A tyrosine on a β-strand marks this site on a ribosomal L7Ae/L30e/S12e/Gadd45 family protein from Eubacteriales. Near it lie a loop leucine and a helical surface bearing both lysines and acidic side chains. The binder is an antibody Fv, made of heavy-chain (HC) and light-chain (LC) variable domains.

Target sequence: MDTDTLGPSSVVGFKQVIRGLKSNLFKQVFIALDADKHIKTLIEEEADKKSVDVVYINTKEELGKLCGIEINAAAAALLK

Starting binder: VH: QVQLQESGPGLVKPSETLSLTCTVSGFSIDNSKLHWVRQAPGKGLEWLGVIKSSEFARYNTPFTSRLTISVDTSKNQFSLKLSSVTAADTAVYYCARERFGALAHWGQGTLVTVSS VL: EIVLTQSPDFQSVTPKEKVTITCRASQSVNKLLHWYQQKPDQSPKLLIKHTSDLESGIPSRFSGSGSGTDFTLTINSLEAEDAATYYCQQSYTLPPTFGQGTKLEIK

Computed backbone of the complex, before any changes:
Amino acid sequence: MDTDTLGPSSVVGFKQVIRGLKSNLFKQVFIALDADKHIKTLIEEEADKKSVDVVYINTKEELGKLCGIEINAAAAALLK
Amino acid sequence: QVQLQESGPGLVKPSETLSLTCTVSGFSIDNSKLHWVRQAPGKGLEWLGVIKSSEFARYNTPFTSRLTISVDTSKNQFSLKLSSVTAADTAVYYCARERFGALAHWGQGTLVTVSS
Amino acid sequence: EIVLTQSPDFQSVTPKEKVTITCRASQSVNKLLHWYQQKPDQSPKLLIKHTSDLESGIPSRFSGSGSGTDFTLTINSLEAEDAATYYCQQSYTLPPTFGQGTKLEIK
Repeated sequence: MDTDTLGPSSVVGFKQVIRGLKSNLFKQVFIALDADKHIKTLIEEEADKKSVDVVYINTKEELGKLCGIEINAAAAALLK
Repeated sequence: QVQLQESGPGLVKPSETLSLTCTVSGFSIDNSKLHWVRQAPGKGLEWLGVIKSSEFARYNTPFTSRLTISVDTSKNQFSLKLSSVTAADTAVYYCARERFGALAHWGQGTLVTVSS
Repeated sequence: EIVLTQSPDFQSVTPKEKVTITCRASQSVNKLLHWYQQKPDQSPKLLIKHTSDLESGIPSRFSGSGSGTDFTLTINSLEAEDAATYYCQQSYTLPPTFGQGTKLEIK
């Protein structure tokens, strides 16, 4: 996936992703493989509960770029 | 607790169809990725295919013409049919449940021997 | 398809020693590389997912490291019950593939 491709239906940040997962707002979640293990585990478990697909991005830097931001991102999601 | 259990005939004649069932419990089969993997005696692990009940099955290339994987959610079962078997299909067959890319839960395996 | 090559094929080891098993991928799998233990007449058991994430209930003497094409499974102080065959597996692309296995025996 190229830089700047997630678009306006995206949410960035692990707190916002967890909150939205609990509210069943997302069709897909992205997790950086170098994210903190506790963060990765929390998102994985919640996504599994809601049957939401998880896509792994190699690094937080790459995920940040995918989201169109200049900072690292541990997680992101796409709205339904 | 999560369990997977393979069942089916242990002996199959050449050219016939090998048919196995995996019965699952302790998790929802509806949204699970379920795999078949086999292991010939004394050999390594060979991936056969995967199914998720909301999607079509995906098969390893050598098996696309002979292999069918299906799910019966009402029975908590998924099945493997392998047609036109030969002695090369003799193996222990495992069903497995994927979580986050890894095969987290495995059945105990069942030996299928292809012999006249 | 991605070929995983393990080294060594076989190793005879003394209890309490450190054991290292390697897995090399023919192309990058990022960190989507998993390790399994298979004891004689048993099904494989997942030890580590995503290169280094130890599964619940697996002893802390097991660890994993690596990225891209080169991965290592380490057993820091071998126990007798660790005698088994170990497999790496990638989930980066379909078909998922396994290494050929590394058999560990106790001296």

None of these binders was made or tested, so every structure and binding effect is a prediction. Numbering runs sequentially along each chain rather than following an antibody scheme. Binder residues carry HC or LC, and all others belong to the target. Each mutant is built on and compared with the baseline, the best design so far.

## Mutant 1

Q: Would HC F100M bind the target better or worse than the baseline?

A: Far worse, by prediction. In CDR-H3, HC Phe100 rests against target Glu44 and Tyr56, spanning helix and strand. With methionine, the model finds no reliable binding arrangement, so there are no new contacts to read. A flexible hydrophobic chain is probably a poor substitute for a broad, rigid ring. The edit is dropped.

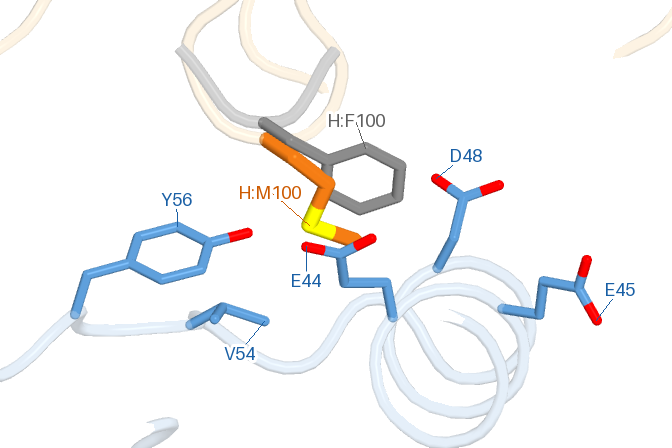
HC F100M, with the old side chain in gray, the new one in orange, and target Glu44, Glu45, Asp48, Val54 and Tyr56 in blue. These views use one predicted model apiece and draw its polar contacts as dashes; the description keeps to bonds found in a majority of the models.

## Mutant 2

Q: How does LC N30H + LC L54T affect complex formation?

A: It is predicted to leave it about the same. In CDR-L1, LC His30 lies against target Asn58, as the asparagine does, and adds a hydrogen bond to it. In CDR-L2, LC Leu54 only grazes target Lys37, and threonine makes no lasting contact. The extra bond brings no evident net gain, and the baseline stands.

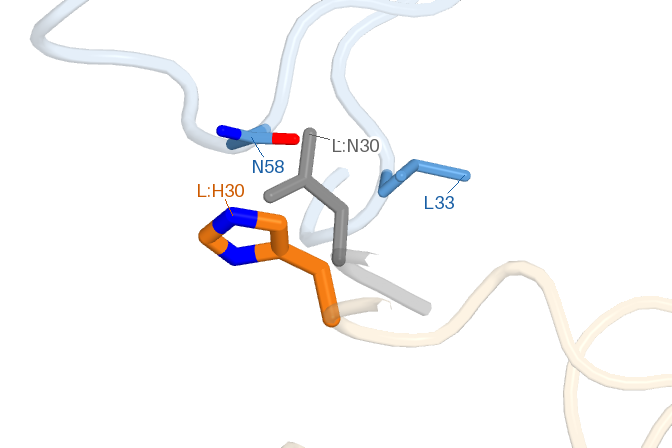
LC N30H beside target Leu33 and Asn58.

## Mutant 3

Q: If LC K31M + LC H50D is introduced, what happens to binding?

A: Predicted binding decreases. LC Met31 keeps the lysine's contact with target Leu33. In CDR-L2, LC His50 hydrogen-bonds to target Lys40 and touches Tyr56; aspartate forms a salt bridge with Lys40 but gives up Tyr56 and puts negative charge near Glu44. Meanwhile, LC Asp53 switches its salt bridge from Lys40 to Lys37, and LC Asn30 moves from Asn58 to Leu33. Repulsion and lost packing are plausible causes, though the edits are not separated. Neither is kept.

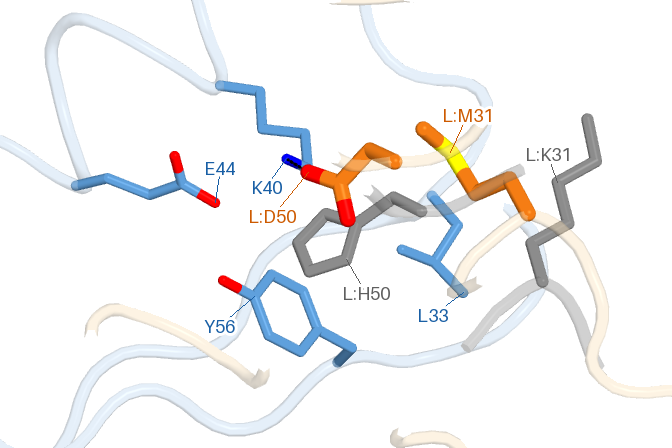
LC K31M + LC H50D with target Leu33, Lys40, Glu44 and Tyr56.

## Mutant 4

Q: Does HC S53K + HC F100H bind better or worse than the baseline?

A: Worse, in the model. HC position 53, in CDR-H2, has no stable contact as either serine or lysine. HC His100 retains the packing against target Glu44 and Tyr56 and adds hydrogen bonds to Asp48 and Tyr56. Those bonds may not repay the cost of taking a polar ring out of water. The baseline is unchanged.

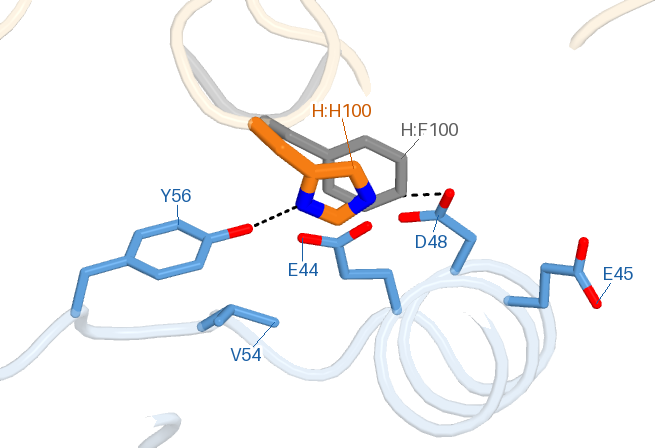
HC F100H among target Glu44, Glu45, Asp48, Val54 and Tyr56.

## Mutant 5

Q: What is the effect of LC L32S on complex formation?

A: Complex formation is predicted to be strongly disfavoured. LC Leu32, in CDR-L1, sits against target Leu33 and Tyr56, whereas the serine mutant cannot be placed on the target with confidence. A small polar side chain probably leaves this hydrophobic patch poorly covered. Leucine stays.

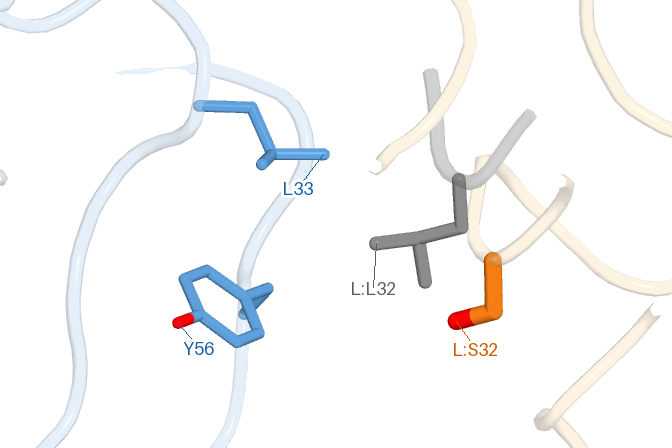
LC L32S next to target Leu33 and Tyr56.

## Mutant 6

Q: Suppose HC R99N is introduced. What happens to binding?

A: Computed binding falls sharply. HC Arg99, in CDR-H3, forms salt bridges with Glu45 and Asp48 on the target helix. Asparagine is shorter and neutral, and no trustworthy complex emerges with it. The acidic pair seems to need arginine's charge, its reach or both, so arginine remains.

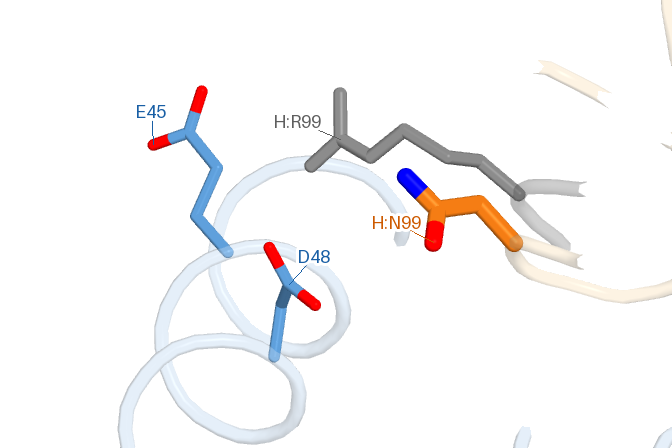
HC R99N with target Glu45 and Asp48.

## Mutant 7

Q: Would LC K49N + LC H50R bind better or worse than the baseline?

A: It is expected to bind far worse. The framework residue LC Lys49 pairs with target Glu44, despite lying near the positive Lys40, while LC His50 engages Lys40 and Tyr56. The mutant's position on the target is too uncertain to interpret. Removing a salt bridge could hurt, as could putting arginine beside Lys40, but the blame cannot be divided. Both edits are discarded.

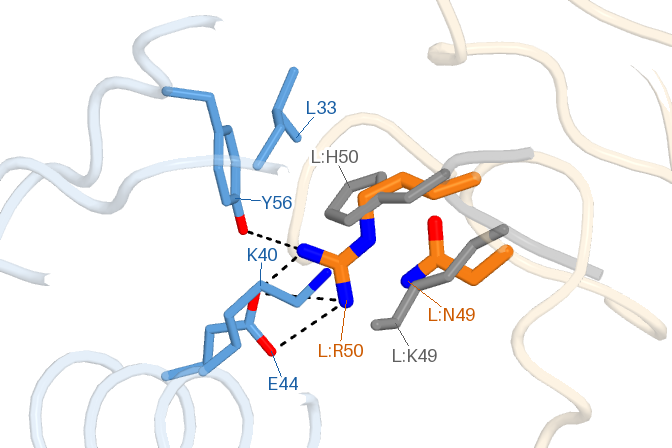
LC K49N + LC H50R with target Leu33, Lys40, Glu44 and Tyr56.

## Mutant 8

Q: How does HC N31H affect complex formation?

A: Complex formation is predicted to be favoured. In CDR-H1, HC Asn31 scarcely reaches target Ser51, whereas histidine settles against it. The larger ring plausibly closes a small gap. This mutant becomes the baseline.

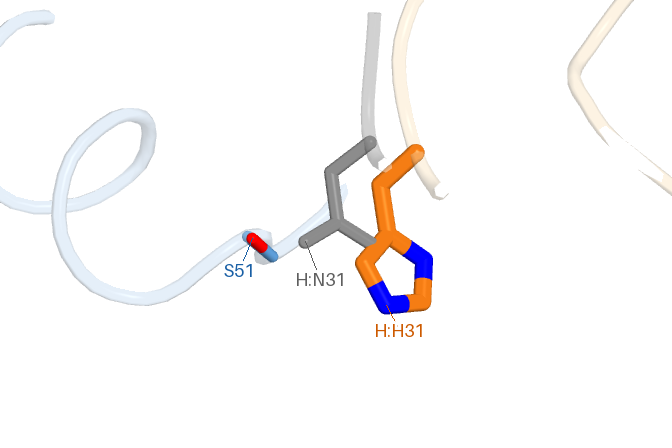
HC N31H beside target Ser51.

## Mutant 9

Q: What happens to binding if HC F100H is introduced alone?

A: Modelled binding drops steeply. In this baseline, HC Phe100 lies against target Glu44 and Asp48. Histidine keeps the Glu44 contact and hydrogen-bonds to Asp48, while LC Leu54 gains a backbone hydrogen bond to Lys37. The loss belongs to this single edit, suggesting that nonpolar packing is worth more here than a hydrogen bond, even among acidic neighbours. The edit is rejected.

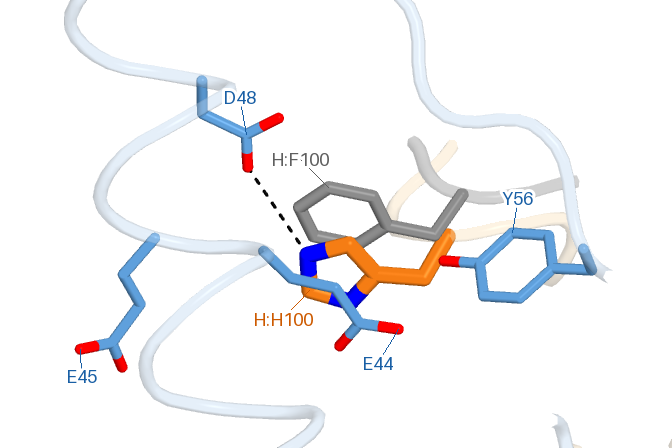
HC F100H with target Glu44, Glu45, Asp48 and Tyr56.

## Mutant 10

Q: Does HC G101L + LC L54T bind better or worse than the baseline?

A: Better, according to the prediction. HC Gly101, in CDR-H3, has no lasting contact, but leucine reaches target Tyr56, which LC Leu32 now releases. LC Thr54 turns a glancing touch on Lys37 into a backbone hydrogen bond, although LC Asp53 comes close to the similarly charged Glu44. Covering the tyrosine with a hydrophobic side chain is an appealing explanation, since LC L54T also appears in the neutral mutant 2, but neither edit is tested alone. Both enter the baseline.

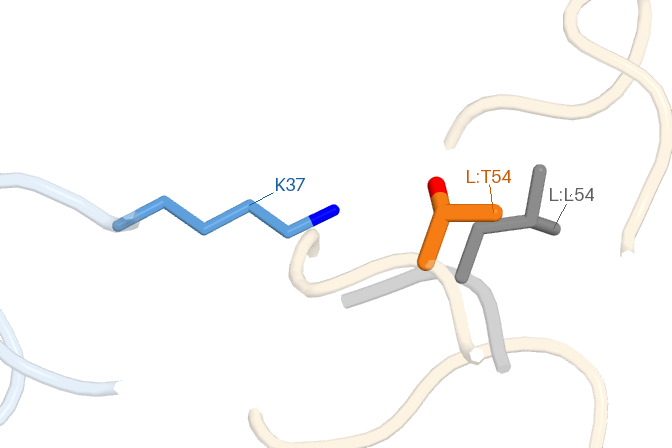
LC L54T beside target Lys37.

## Mutant 11

Q: What does HC F100H + LC S52K do to complex formation?

A: It is predicted to disfavour it heavily. HC His100 contacts target Glu44 and Tyr56 in place of Glu44 and Asp48, and neighbouring HC Arg99 loses its salt bridge to Glu45. LC position 52, in CDR-L2, holds no contact before or after. Two like-charge pairings disappear, LC Lys49 with Lys40 and LC Asp53 with Glu44, but that relief seems insufficient to offset the disturbance in CDR-H3. The pair is dropped.

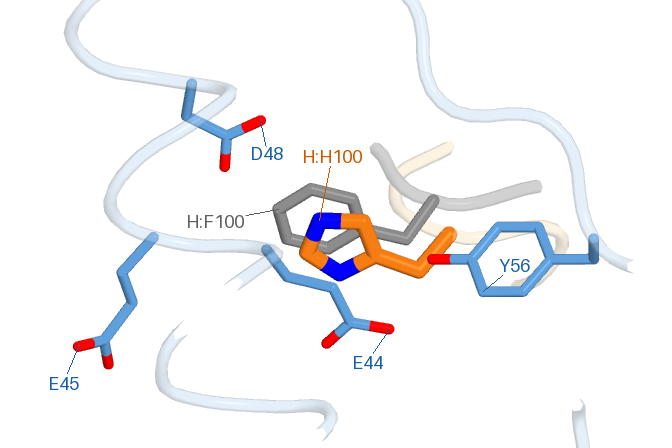
HC F100H near target Glu44, Glu45, Asp48 and Tyr56.

## Mutant 12

Q: With HC F100H + LC N30H, what happens to binding?

A: Binding is expected to decrease. LC His30 simply preserves the contact with target Asn58. HC His100 still touches Glu44 but trades packing against Asp48 for a hydrogen bond, and HC Arg99 again loses Glu45. The heavy-chain edit is the likelier cause, given mutant 9. The baseline holds.

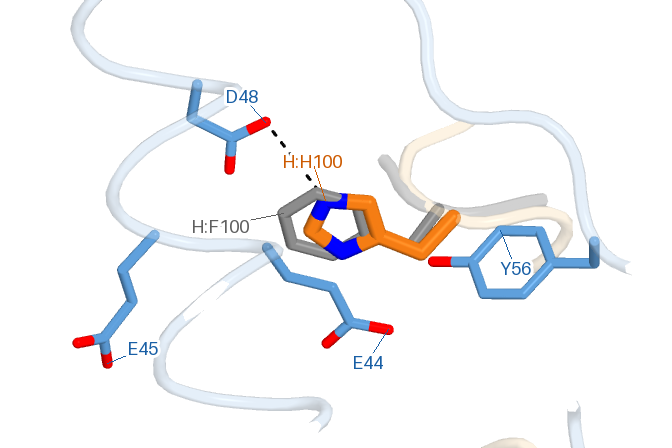
HC F100H alongside target Glu44, Glu45, Asp48 and Tyr56.

## Mutant 13

Q: Would HC F100H alone bind better or worse than the baseline that now includes HC Leu101 and LC Thr54?

A: Far worse, as computed. Histidine again touches target Glu44 and hydrogen-bonds to Asp48, where phenylalanine packs against both, and the bridge from HC Arg99 to Glu45 breaks. The added leucine next door apparently does not make the phenylalanine dispensable. The edit is not kept.

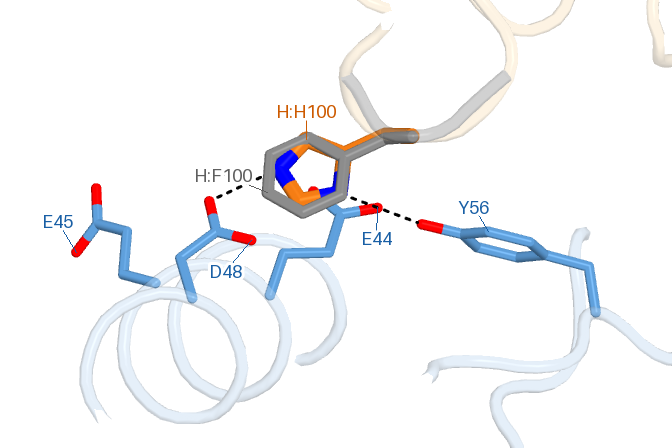
HC F100H shown with target Glu44, Glu45, Asp48 and Tyr56.

## Mutant 14

Q: How does HC F100H + LC E55L affect complex formation?

A: Complex formation is predicted to be disfavoured. LC position 55, in CDR-L2, has no firm contact with either side chain. HC His100 lies against target Glu44 and Tyr56 and hydrogen-bonds to Asp48 and Tyr56, while HC Arg99 loses Glu45. The contacts do not clearly explain why the penalty is milder than for HC F100H alone. Neither edit carries forward.

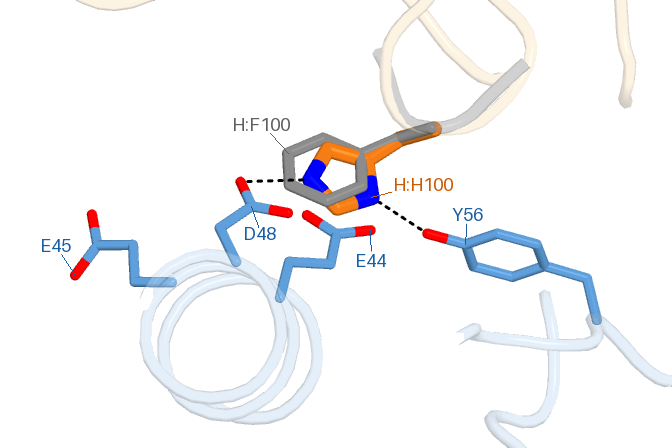
HC F100H amid target Glu44, Glu45, Asp48 and Tyr56.

## Mutant 15

Q: If LC K31M + LC S52K is introduced, what happens to binding?

A: Predicted binding increases. LC Lys31 only brushes target Leu33 and Asn58, whereas methionine nestles against Leu33 and Asp34 and makes a backbone hydrogen bond to Asn58. LC Ser52 has no stable contact, but lysine reaches Asp34 and hydrogen-bonds to the backbone of Ala35, at the price of approaching Lys40. LC Thr54 gains a hydrogen bond to Lys37, and the like-charge pairings of LC Lys49 and LC Asp53 vanish.

The two long side chains appear to improve the fit along the target loop. Each has appeared in a losing pair, so a poor partner may mask a useful edit, though neither earns the credit alone. Both join the baseline.

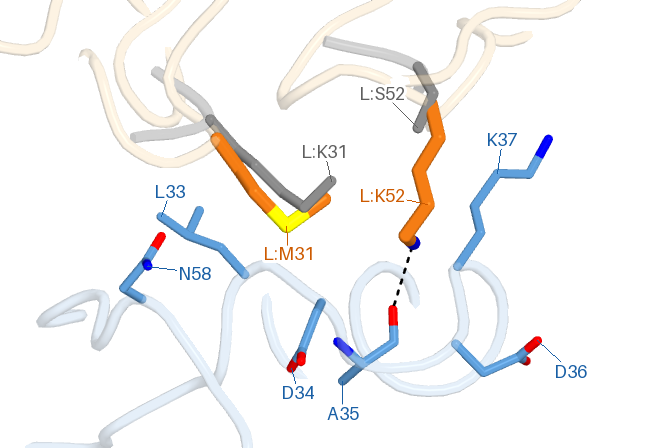
LC K31M + LC S52K with target Leu33, Asp34, Ala35, Asp36, Lys37 and Asn58.

## Mutant 16

Q: Does HC A57I + HC F100H bind better or worse than the baseline?

A: Worse, by prediction. HC position 57, in CDR-H2, makes no persistent contact as alanine or isoleucine. HC His100 keeps target Glu44 and exchanges packing against Asp48 for a hydrogen bond, while HC Arg99 loses Glu45. The polar ring is again the probable cause, and both edits are dropped.

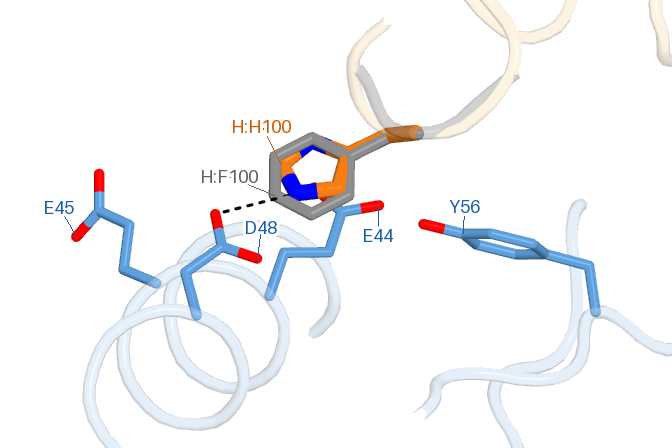
HC F100H beside target Glu44, Glu45, Asp48 and Tyr56.

## The resulting design

The best design is mutant 15, which carries HC N31H + HC G101L + LC K31M + LC S52K + LC L54T. It is predicted to bind far better than the starting binder, and its interface is modelled with confidence.

Final binder: VH: QVQLQESGPGLVKPSETLSLTCTVSGFSIDHSKLHWVRQAPGKGLEWLGVIKSSEFARYNTPFTSRLTISVDTSKNQFSLKLSSVTAADTAVYYCARERFLALAHWGQGTLVTVSS VL: EIVLTQSPDFQSVTPKEKVTITCRASQSVNMLLHWYQQKPDQSPKLLIKHTKDTESGIPSRFSGSGSGTDFTLTINSLEAEDAATYYCQQSYTLPPTFGQGTKLEIK

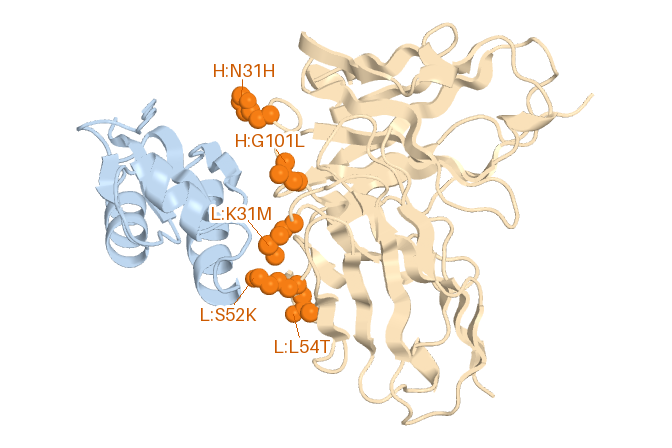
The whole final complex, with the target in pale blue, the binder in pale orange and the side chains that differ from the start as orange spheres.

## What this target wants

The predictions favour a CDR-H3 that combines charge with nonpolar bulk: HC Arg99 bridging target Glu45 and Asp48, HC Phe100 lying against Glu44 and Asp48, and HC Leu101 covering Tyr56. They also prefer histidine to asparagine at HC position 31, although its contact with Ser51 is not among those of the final interface.

On the light chain, they favour hydrophobic LC Leu32 against target Leu33, and retaining LC Lys49 opposite Glu44 and LC His50 against Lys40 and Tyr56. LC Asp53, never edited, pairs with Lys40. The stretch from Leu33 to Lys37 suits a long nonpolar LC Met31, a far-reaching hydrogen-bond donor in LC Lys52 and a small polar LC Thr54, though these, like HC Leu101, are supported only by paired edits.

The predictions argue against short polar replacements for HC Arg99 or LC Leu32, and against methionine or histidine in place of HC Phe100. Less certainly, they disfavour either charge at LC position 50, where target Lys40 and Glu44 are both close. An added hydrogen bond or salt bridge appears to be a poor trade on this surface when it costs existing packing.